Target, a four helix bundle protein from Bacillales: MISGTPKSLDDMVNDLQISKGMASLSVRQGVQISLFRKIGISGSKRDFYQLHTKAWALSLNTNIIQGEMMSQYLRRAKKLVLTERAESSIDESIEFFEFVIEQMKKILDQWEERKSSTK
Starting binder, a 69-residue minibinder: SEDSLKPLIFVQNYFYVIVLKKIKDVLKEDVEDGDDDSKEFIKELDKQIEKQLKQTEEIDEIISVLFKS

The two are predicted to dock like this:
């Protein structure tokens, strides 16, 4: 089920042989995109981290947001290029990204509906 | 399940790096020489590429720890 126990920053430093600053930054980024969650343990001032129980759905939503950002970068580049060849290549990339984003949104909606039905 | 989440995140971030590099290459070859907007955009793309590579590496390592119990 959940395969990992909560881990502290010191656990990550020890297990991965990375600096504590690197571990802290990486964990903060994972929490920011809802991949990890921070938990407190009673009687301890240490923060512990584990995979978010809904990490799949939240990761998919993060993918949608980042894909939309890439589409905007492509549209911005499209305004700057001079040739039809470059413009056509960019258009094809935009079409692909927007298709994938739409499919991810549908998958997320279907997953959330499925979870609601099995409660 | 949880073990499958790691490859998905890695593929996503790596794919985004490839796309950002492609955009940068097109901007280097197919815009007006001396265009300030494209020069600034390339700098922005370079920063984003570095961020994506760093984030992928760090998150991948942390996921490995969190999956092992």
């Amino acid at each position: 089920m959940i395969s990992g126990t909560p881990k502290s920053l010191d656990d990550m430093v020890n297990d991965l042989q990375i600096s504590k600053g690197m571990a802290s930054l990486s964990v903060r980024q994972g929490v920011q995109i809802s991949l990890f969650r921070k938990i407190g343990i009673s009687g301890s001032k240490r923060d512990f981290y584990q995979l978010h129980t809904k990490a799949w759905a939240l990761s998919l939503n993060t993918n949608i947001i980042q894909g939309e950002m890439m589409s905007q970068y492509l549209r911005r580049a499209k305004k700057l290029v001079l040739t039809e060849r470059a413009e056509s290549s960019i258009d094809e990339s935009i079409e692909f990204f927007e298709f994938v984003i739409e499919q991810m949104k549908k998958i997320l909606d279907q997953w959330e509906e499925r979870k609601s039905s099995t409660k | 399940s949880e073990d499958s989440l790691k490859p998905l995140i890695f593929v996503q971030n790596y794919f985004y790096v490839i796309v950002l590099k492609k955009i940068k290459d097109v901007l280097k070859e197919d815009v007006e020489d001396g265009d300030d907007d494209s020069k600034e955009f390339i700098k922005e793309l370079d920063k984003q590429i570095e961020k994506q590579l760093k984030q992928t590496e760090e998150i991948d390592e942390i996921i490995s720890v969190l999956f092992k119990s």

The site is a largely greasy face of the target, with W56, L60, M70, Y73, L74, F96, F97 and V100 among its nonpolar and aromatic residues. Polar N63, Q66 and S93 sit among them, and the V81–T83 loop lies at one end. The binder has two helices joined by a loop. In helix 1, its L5 and L8 touch target W56, F15 meets F96 and F97, and D30 hydrogen-bonds around L82 and T83. In helix 2, I62, V65 and L66 cover target residues that include M12 and F36.

Structures and verdicts alike are computed predictions, with no laboratory evidence behind them. Each variant is compared with the current lead, which at first is the starting binder.

## F41A + Q55R

Estimate whether F41A + Q55R improves, impairs or maintains binding. Both positions are in helix 2: F41 packs against target Y73, R76 and A77, while Q55 only grazes Q29 and I33.

It likely improves binding, by a wide margin, and becomes the current lead. A41 keeps only light contact with Y73 and L80, whereas R55 hydrogen-bonds to S59, N63 and Q66. The whole pose shifts, and binder E2 now reaches K54, A55 and W56. The longer, charged R55 may help by reaching polar groups, but the two replacements are not separated.

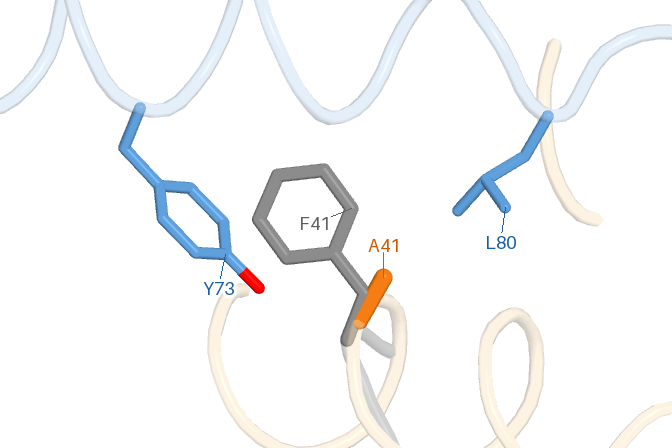
Close-up of F41A, with the old binder laid onto the new pose: old side chain gray, new one orange, target residues Y73 and L80 blue. The close-ups each come from a single predicted structure, whose polar contacts are dashed; the discussion ignores those that don't recur across predictions.

## L5F + K22F

Is L5F + K22F a neutral change as far as binding goes? Both residues are in helix 1. L5 nestles among target A57, L60, L108 and W111, and K22 hydrogen-bonds to S93.

No, it's predicted to be detrimental, and severely so; the current lead stays. The model finds no pose it trusts, so there are no new contacts to read. One likely factor is that phenylalanine at 22 cannot replace lysine's side-chain hydrogen bond.

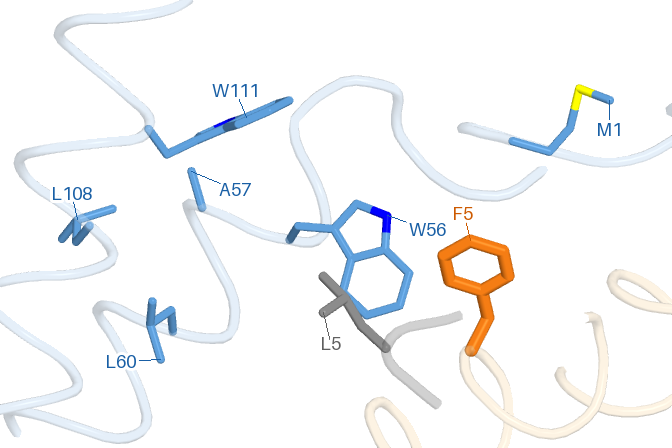
Close-up of L5F with target residues M1, W56, A57, L60, L108 and W111.

## A41L + S69N

Would A41L + S69N hurt how this binder sticks to the target? A41, in helix 2, lightly touches Y73 and L80. S69, at the chain's end, has no lasting contact.

Yes, it's predicted to hurt badly, and the lead is unchanged. L41 actually gains packing on Y73, R76 and A77, while N69 still touches nothing steadily. Elsewhere, E2 loses hydrogen bonds to the backbone of A55 and A57. Perhaps the bulkier residue at 41 costs more in fit than it earns in contact, though S69N is also present.

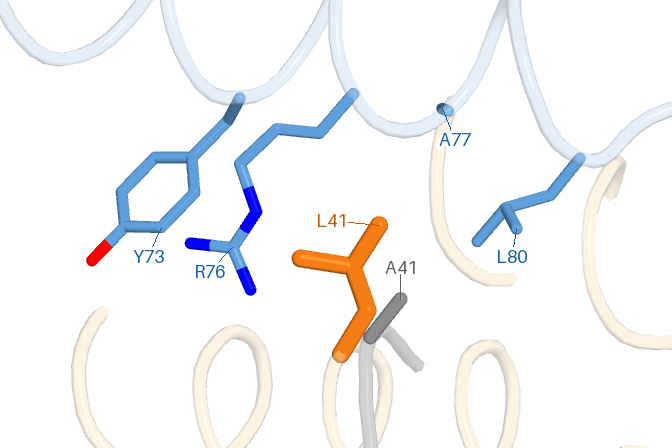
Close-up of A41L with target residues Y73, R76, A77 and L80.

## Q48E + E58G

How would Q48E + E58G change the interaction with the target? In helix 2, Q48 brushes M70 and E58 packs on Q29.

It would weaken it greatly, by prediction, so the lead carries on. No reliable placement emerges for either new residue. Glycine has no side chain with which to cover Q29, which may contribute, but the pair cannot be untangled.

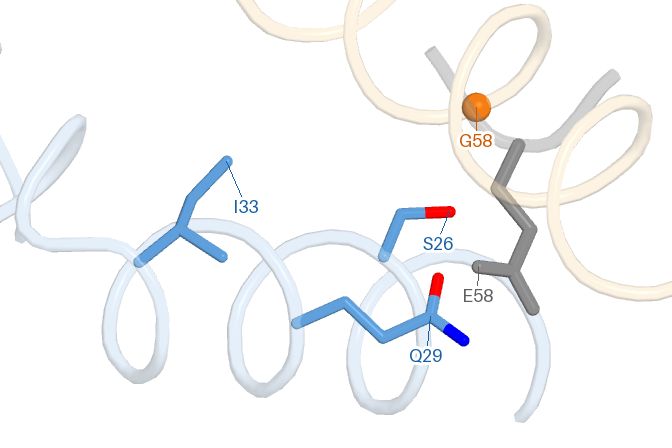
Close-up of E58G with target residues S26, Q29 and I33.

## D30F + E40F

Is binding better after D30F + E40F, or not? D30 closes helix 1 with a cluster of hydrogen bonds to L82 and T83, and also packs on V81 and A86. E40, in helix 2, sits lightly by Y73.

Not better: it's predicted to be much worse, and the lead holds. The modelled complex is too uncertain to show what either phenylalanine touches. A likely reason is that phenylalanine cannot supply the side-chain hydrogen bonds D30 makes.

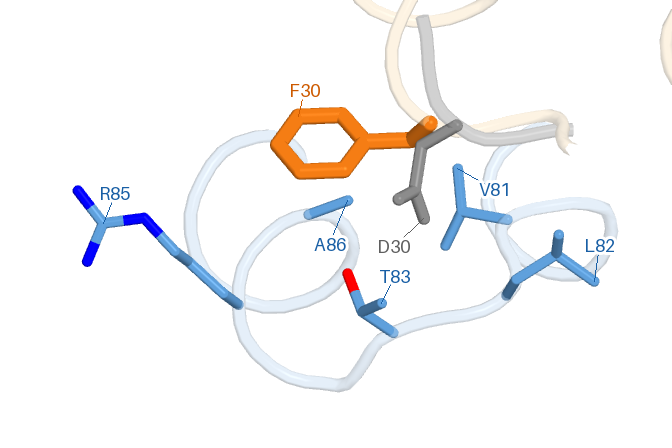
Close-up of D30F, with the variant laid onto the earlier design's pose, and target residues V81, L82, T83, R85 and A86.

## K6Y + L66Y

Does the K6Y + L66Y variant retain less affinity for the target than the current lead? K6, in helix 1, packs on W56; L66, in helix 2, packs on S26, V27 and F36.

Yes, it's predicted to retain far less, and the lead remains. Y6 still meets W56, but Y66 trades S26 and V27 for L51, keeping F36. Nearby, V65 loses M22 and S26. Tyrosine's larger, more polar side chain probably suits the space around L66 less well.

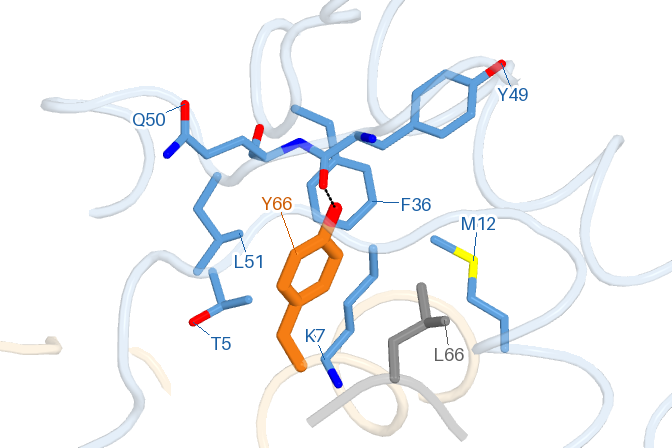
Close-up of L66Y with target residues T5, K7, M12, F36, Y49, Q50 and L51.

## K22S + F67Y

Estimate whether K22S + F67Y improves, impairs or maintains binding. K22 hydrogen-bonds to S93 from helix 1, and F67, in the tail after helix 2, packs on F36 and W56.

It likely impairs binding, though less drastically than a collapse; the lead is kept. S22 only skims S93, and Y67 drops its firm packing for faint contact with I2 and L51. Serine is much shorter than lysine, a plausible reason for the lost hydrogen bond.

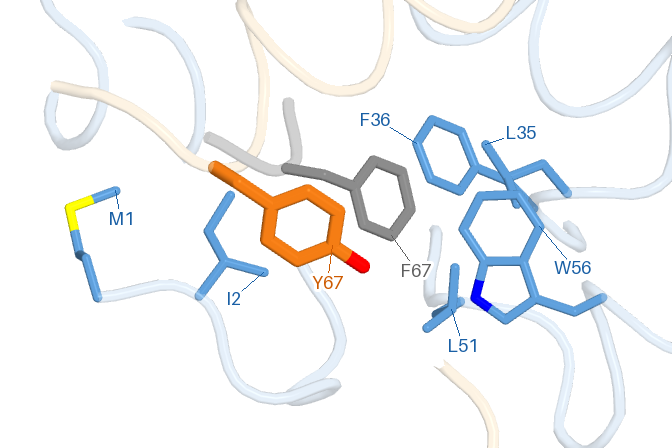
Close-up of F67Y with target residues M1, I2, L35, F36, L51 and W56.

## D3Y + L5F

Is D3Y + L5F a neutral change as far as binding goes? Near the start of helix 1, D3 hydrogen-bonds to W56 and L5 packs on A57, L60, L108 and W111.

No, it's predicted to be strongly detrimental, and the lead does not move. The new side chains have no dependable position. Phenylalanine may be too large for the space leucine fills, although D3 changes at the same time.

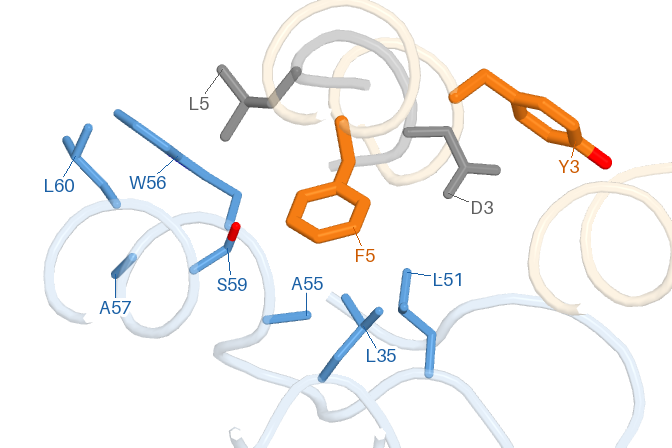
Close-up of L5F and D3Y with target residues L35, L51, A55, W56, A57, S59 and L60.

## D35M + E44L

Would D35M + E44L hurt how this binder sticks to the target? D35, in the loop between the helices, barely meets L80; E44, in helix 2, packs on Y73.

Yes, a large loss is predicted, and the lead is retained. Confidence in the complex disappears, and the earlier contacts do not explain why such modest positions should matter so much.

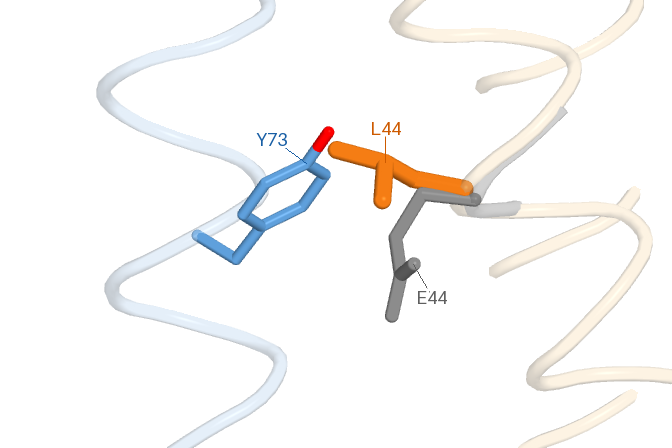
Close-up of E44L, with the variant laid onto the earlier design's pose, and target residue Y73.

## L8M + F15T

How would L8M + F15T change the interaction with the target? Both are in helix 1: L8 packs on L60, and F15 on F96, F97 and V100.

It would weaken it severely, the model expects, leaving the lead in place. No credible pose survives. Threonine is smaller and more polar than phenylalanine, so it probably covers that greasy patch poorly; L8M may also play a part.

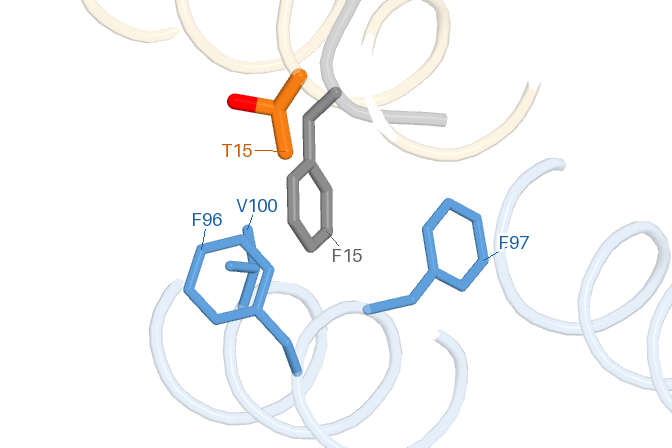
Close-up of F15T with target residues F96, F97 and V100.

## E2W + Q12F

Is binding better after E2W + Q12F, or not? E2 packs on K54 and W56 and hydrogen-bonds to the backbone of A55, W56 and A57. Further along helix 1, Q12 hydrogen-bonds to N63 and packs on L60, N63 and M104.

Not better. It's predicted to be far worse, and the lead survives. The binding arrangement cannot be modelled with confidence. Tryptophan at 2 lacks the acid group facing K54, a possible cause, but Q12F is not isolated.

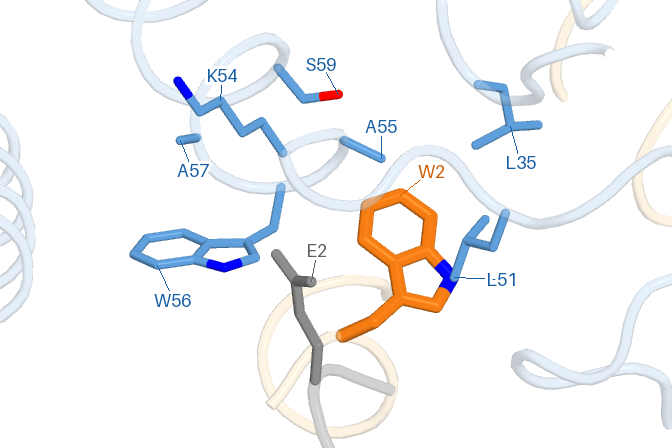
Close-up of E2W with target residues L35, L51, K54, A55, W56, A57 and S59.

## E2V + E58H

Does the E2V + E58H variant retain less affinity for the target than the current lead? E2 has the K54-to-A57 contacts just described, and E58 packs on Q29.

Yes, much less is the prediction, and the lead persists. Neither newcomer can be placed securely. Valine cannot form side-chain hydrogen bonds as E2 does, which likely matters here.

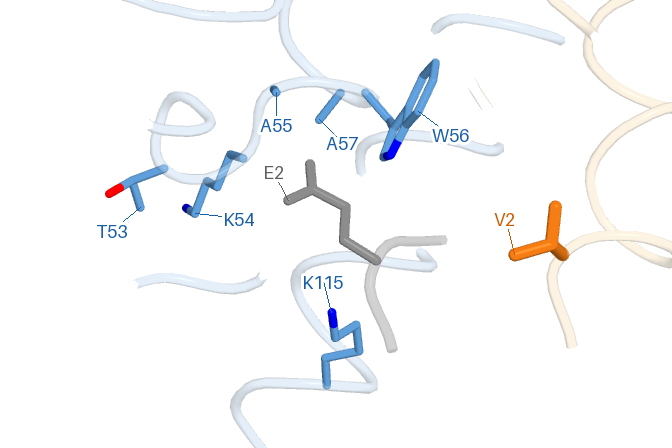
Close-up of E2V, with the variant laid onto the earlier design's pose, and target residues T53, K54, A55, W56, A57 and K115.

## V26L + E61D

Estimate whether V26L + E61D improves, impairs or maintains binding. V26, in helix 1, packs on A86 and I90; E61, in helix 2, hydrogen-bonds to Q29.

It likely impairs binding heavily, so the lead goes forward unchanged. L26 keeps I90 but swaps A86 for S89, and D61 has no steady partner. Aspartate's shorter side chain may no longer reach Q29.

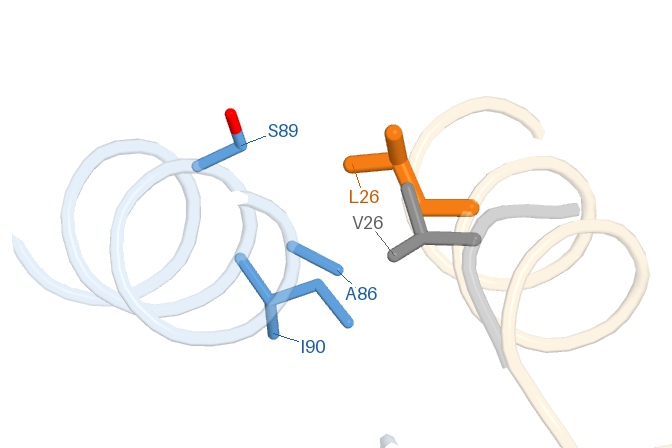
Close-up of V26L with target residues A86, S89 and I90.

## I23W + Q52L

Is I23W + Q52L a neutral change as far as binding goes? I23, in helix 1, packs on L74, I90 and S93, while Q52, in helix 2, packs on M70.

No, it's predicted to be very detrimental, and the lead is untouched. The model cannot commit to an interface. Tryptophan is far bulkier than isoleucine and may crowd this spot, but Q52L shares the result.

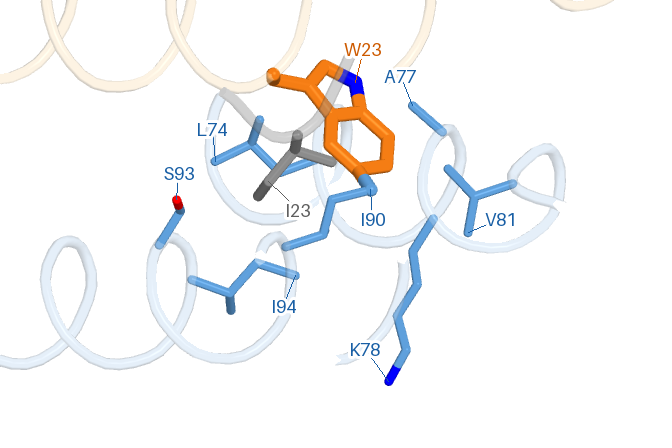
Close-up of I23W with target residues L74, A77, K78, V81, I90, S93 and I94.

## D3P + L20I

Would D3P + L20I hurt how this binder sticks to the target? Both lie in helix 1: D3 hydrogen-bonds to W56, and L20 packs on M70 and L74.

Yes, it's predicted to hurt a great deal, and the lead stands. P3 packs on W111 instead, I20 keeps M70 but not L74, and E2 loses contacts with K54, A55 and W56. Proline cannot replace aspartate's side-chain hydrogen bond, a probable part of the loss.

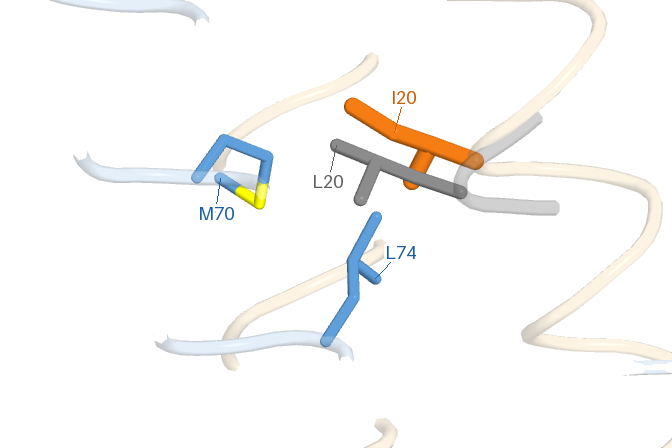
Close-up of L20I with target residues M70 and L74.

## K22E + I23V

How would K22E + I23V change the interaction with the target? These helix 1 neighbors both meet S93: K22 by a hydrogen bond, I23 by packing that also includes L74 and I90.

It would weaken it profoundly, on the model's estimate, and the lead continues. No trustworthy contacts remain to inspect. K22E reverses a charge and I23V trims a greasy side chain; either could contribute.

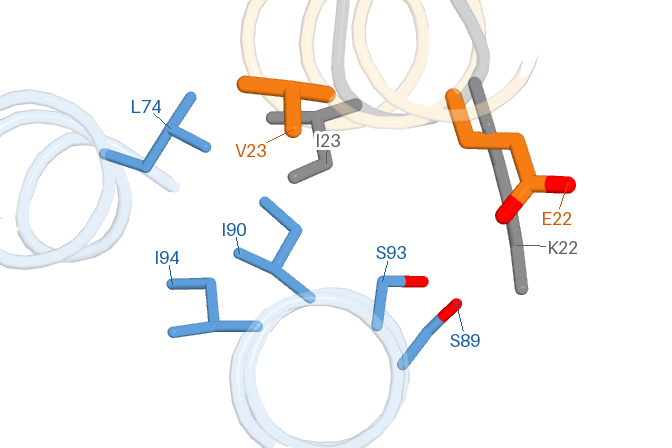
Close-up of I23V and K22E, with the variant laid onto the earlier design's pose, and target residues L74, S89, I90, S93 and I94.

## Q12W + E58T

Is binding better after Q12W + E58T, or not? Q12 hydrogen-bonds to N63 and packs on L60, N63 and M104. E58 packs on Q29.

Better, yes, by prediction, and this variant becomes the current lead. W12 gives up the hydrogen bond but packs on N63, G67, F97, V100 and I101, while T58 still covers Q29. The large aromatic surface at 12 plausibly suits these mostly nonpolar neighbors, though E58T may share the credit.

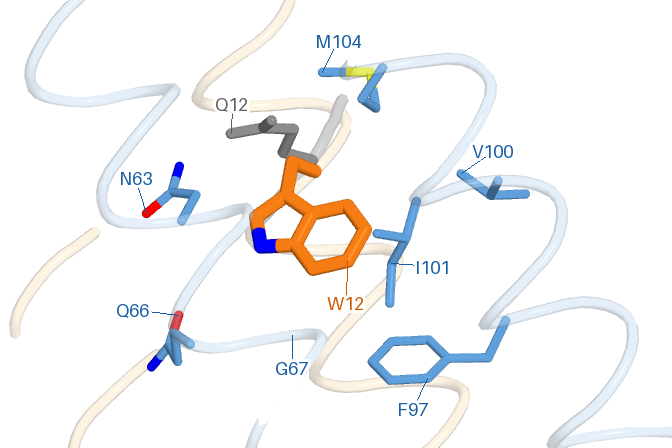
Close-up of Q12W with target residues N63, Q66, G67, F97, V100, I101 and M104.

## L8F + W12L

Does the L8F + W12L variant retain less affinity for the target than the current lead? L8 packs on L60 and M104, and W12 on N63, G67, F97, V100 and I101.

Yes, it's predicted to retain far less, so the lead is not replaced. The pose shifts: F8 keeps L60 and gains a backbone hydrogen bond to N63, but L12 touches only F97 and M104, and E2 loses K54 and W56. Leucine's smaller surface probably covers less of the target at 12.

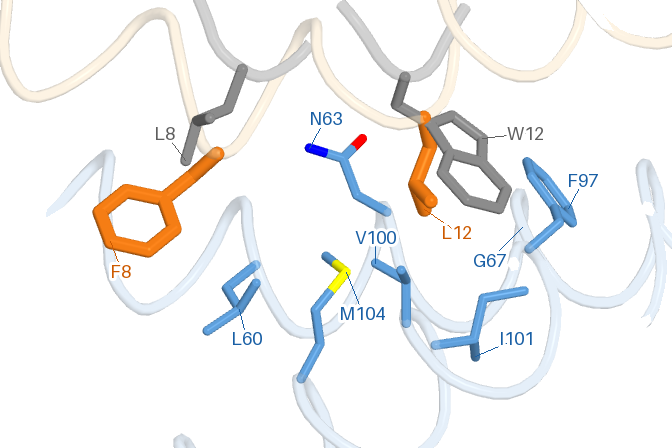
Close-up of W12L and L8F with target residues L60, N63, G67, F97, V100, I101 and M104.

## What this target wants from a binder

The best design overall is the lead carrying F41A, Q55R, Q12W and E58T: SEDSLKPLIFVWNYFYVIVLKKIKDVLKEDVEDGDDDSKEAIKELDKQIEKQLKRTETIDEIISVLFKS

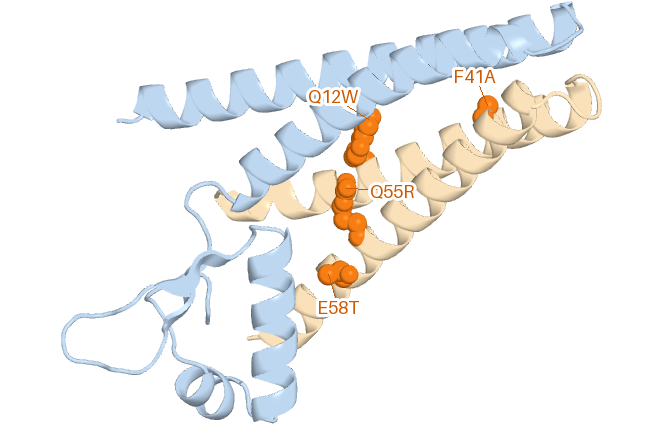
The whole final complex, target pale blue and binder pale orange, with the side chains that differ from the start as orange spheres.

The predictions favor a greasy stripe along helix 1: L5 and L8 near W56, L60 and M104; W12 and F15 over F97 and V100; then L20, I23 and V26 from M70 to I90. Size matters as well as greasiness. Phenylalanine at 5 and tryptophan at 23 both appear in failed pairs, while tryptophan at 12 appears in a successful one.

Polar anchors belong at the edges. E2 and D3 hydrogen-bond around A55 to A57, K22 to S93, and D30 to L82 and T83. Every replacement tried at these four positions is in a losing pair, so keeping them is the safer choice.

On helix 2 and its tail, I62, V65, L66 and F67 want to stay nonpolar around F36 and its neighbors; tyrosine at 66 or 67 accompanies a loss. Position 41 seems to favor a small side chain, and threonine is the only replacement at 58 found in a winning pair.

Because every variant joins two replacements, these are leanings rather than proofs. What to avoid, on present predictions, is swapping out the edge anchors, shrinking the aromatics at 12 and 15, or adding bulk at 5 and 23.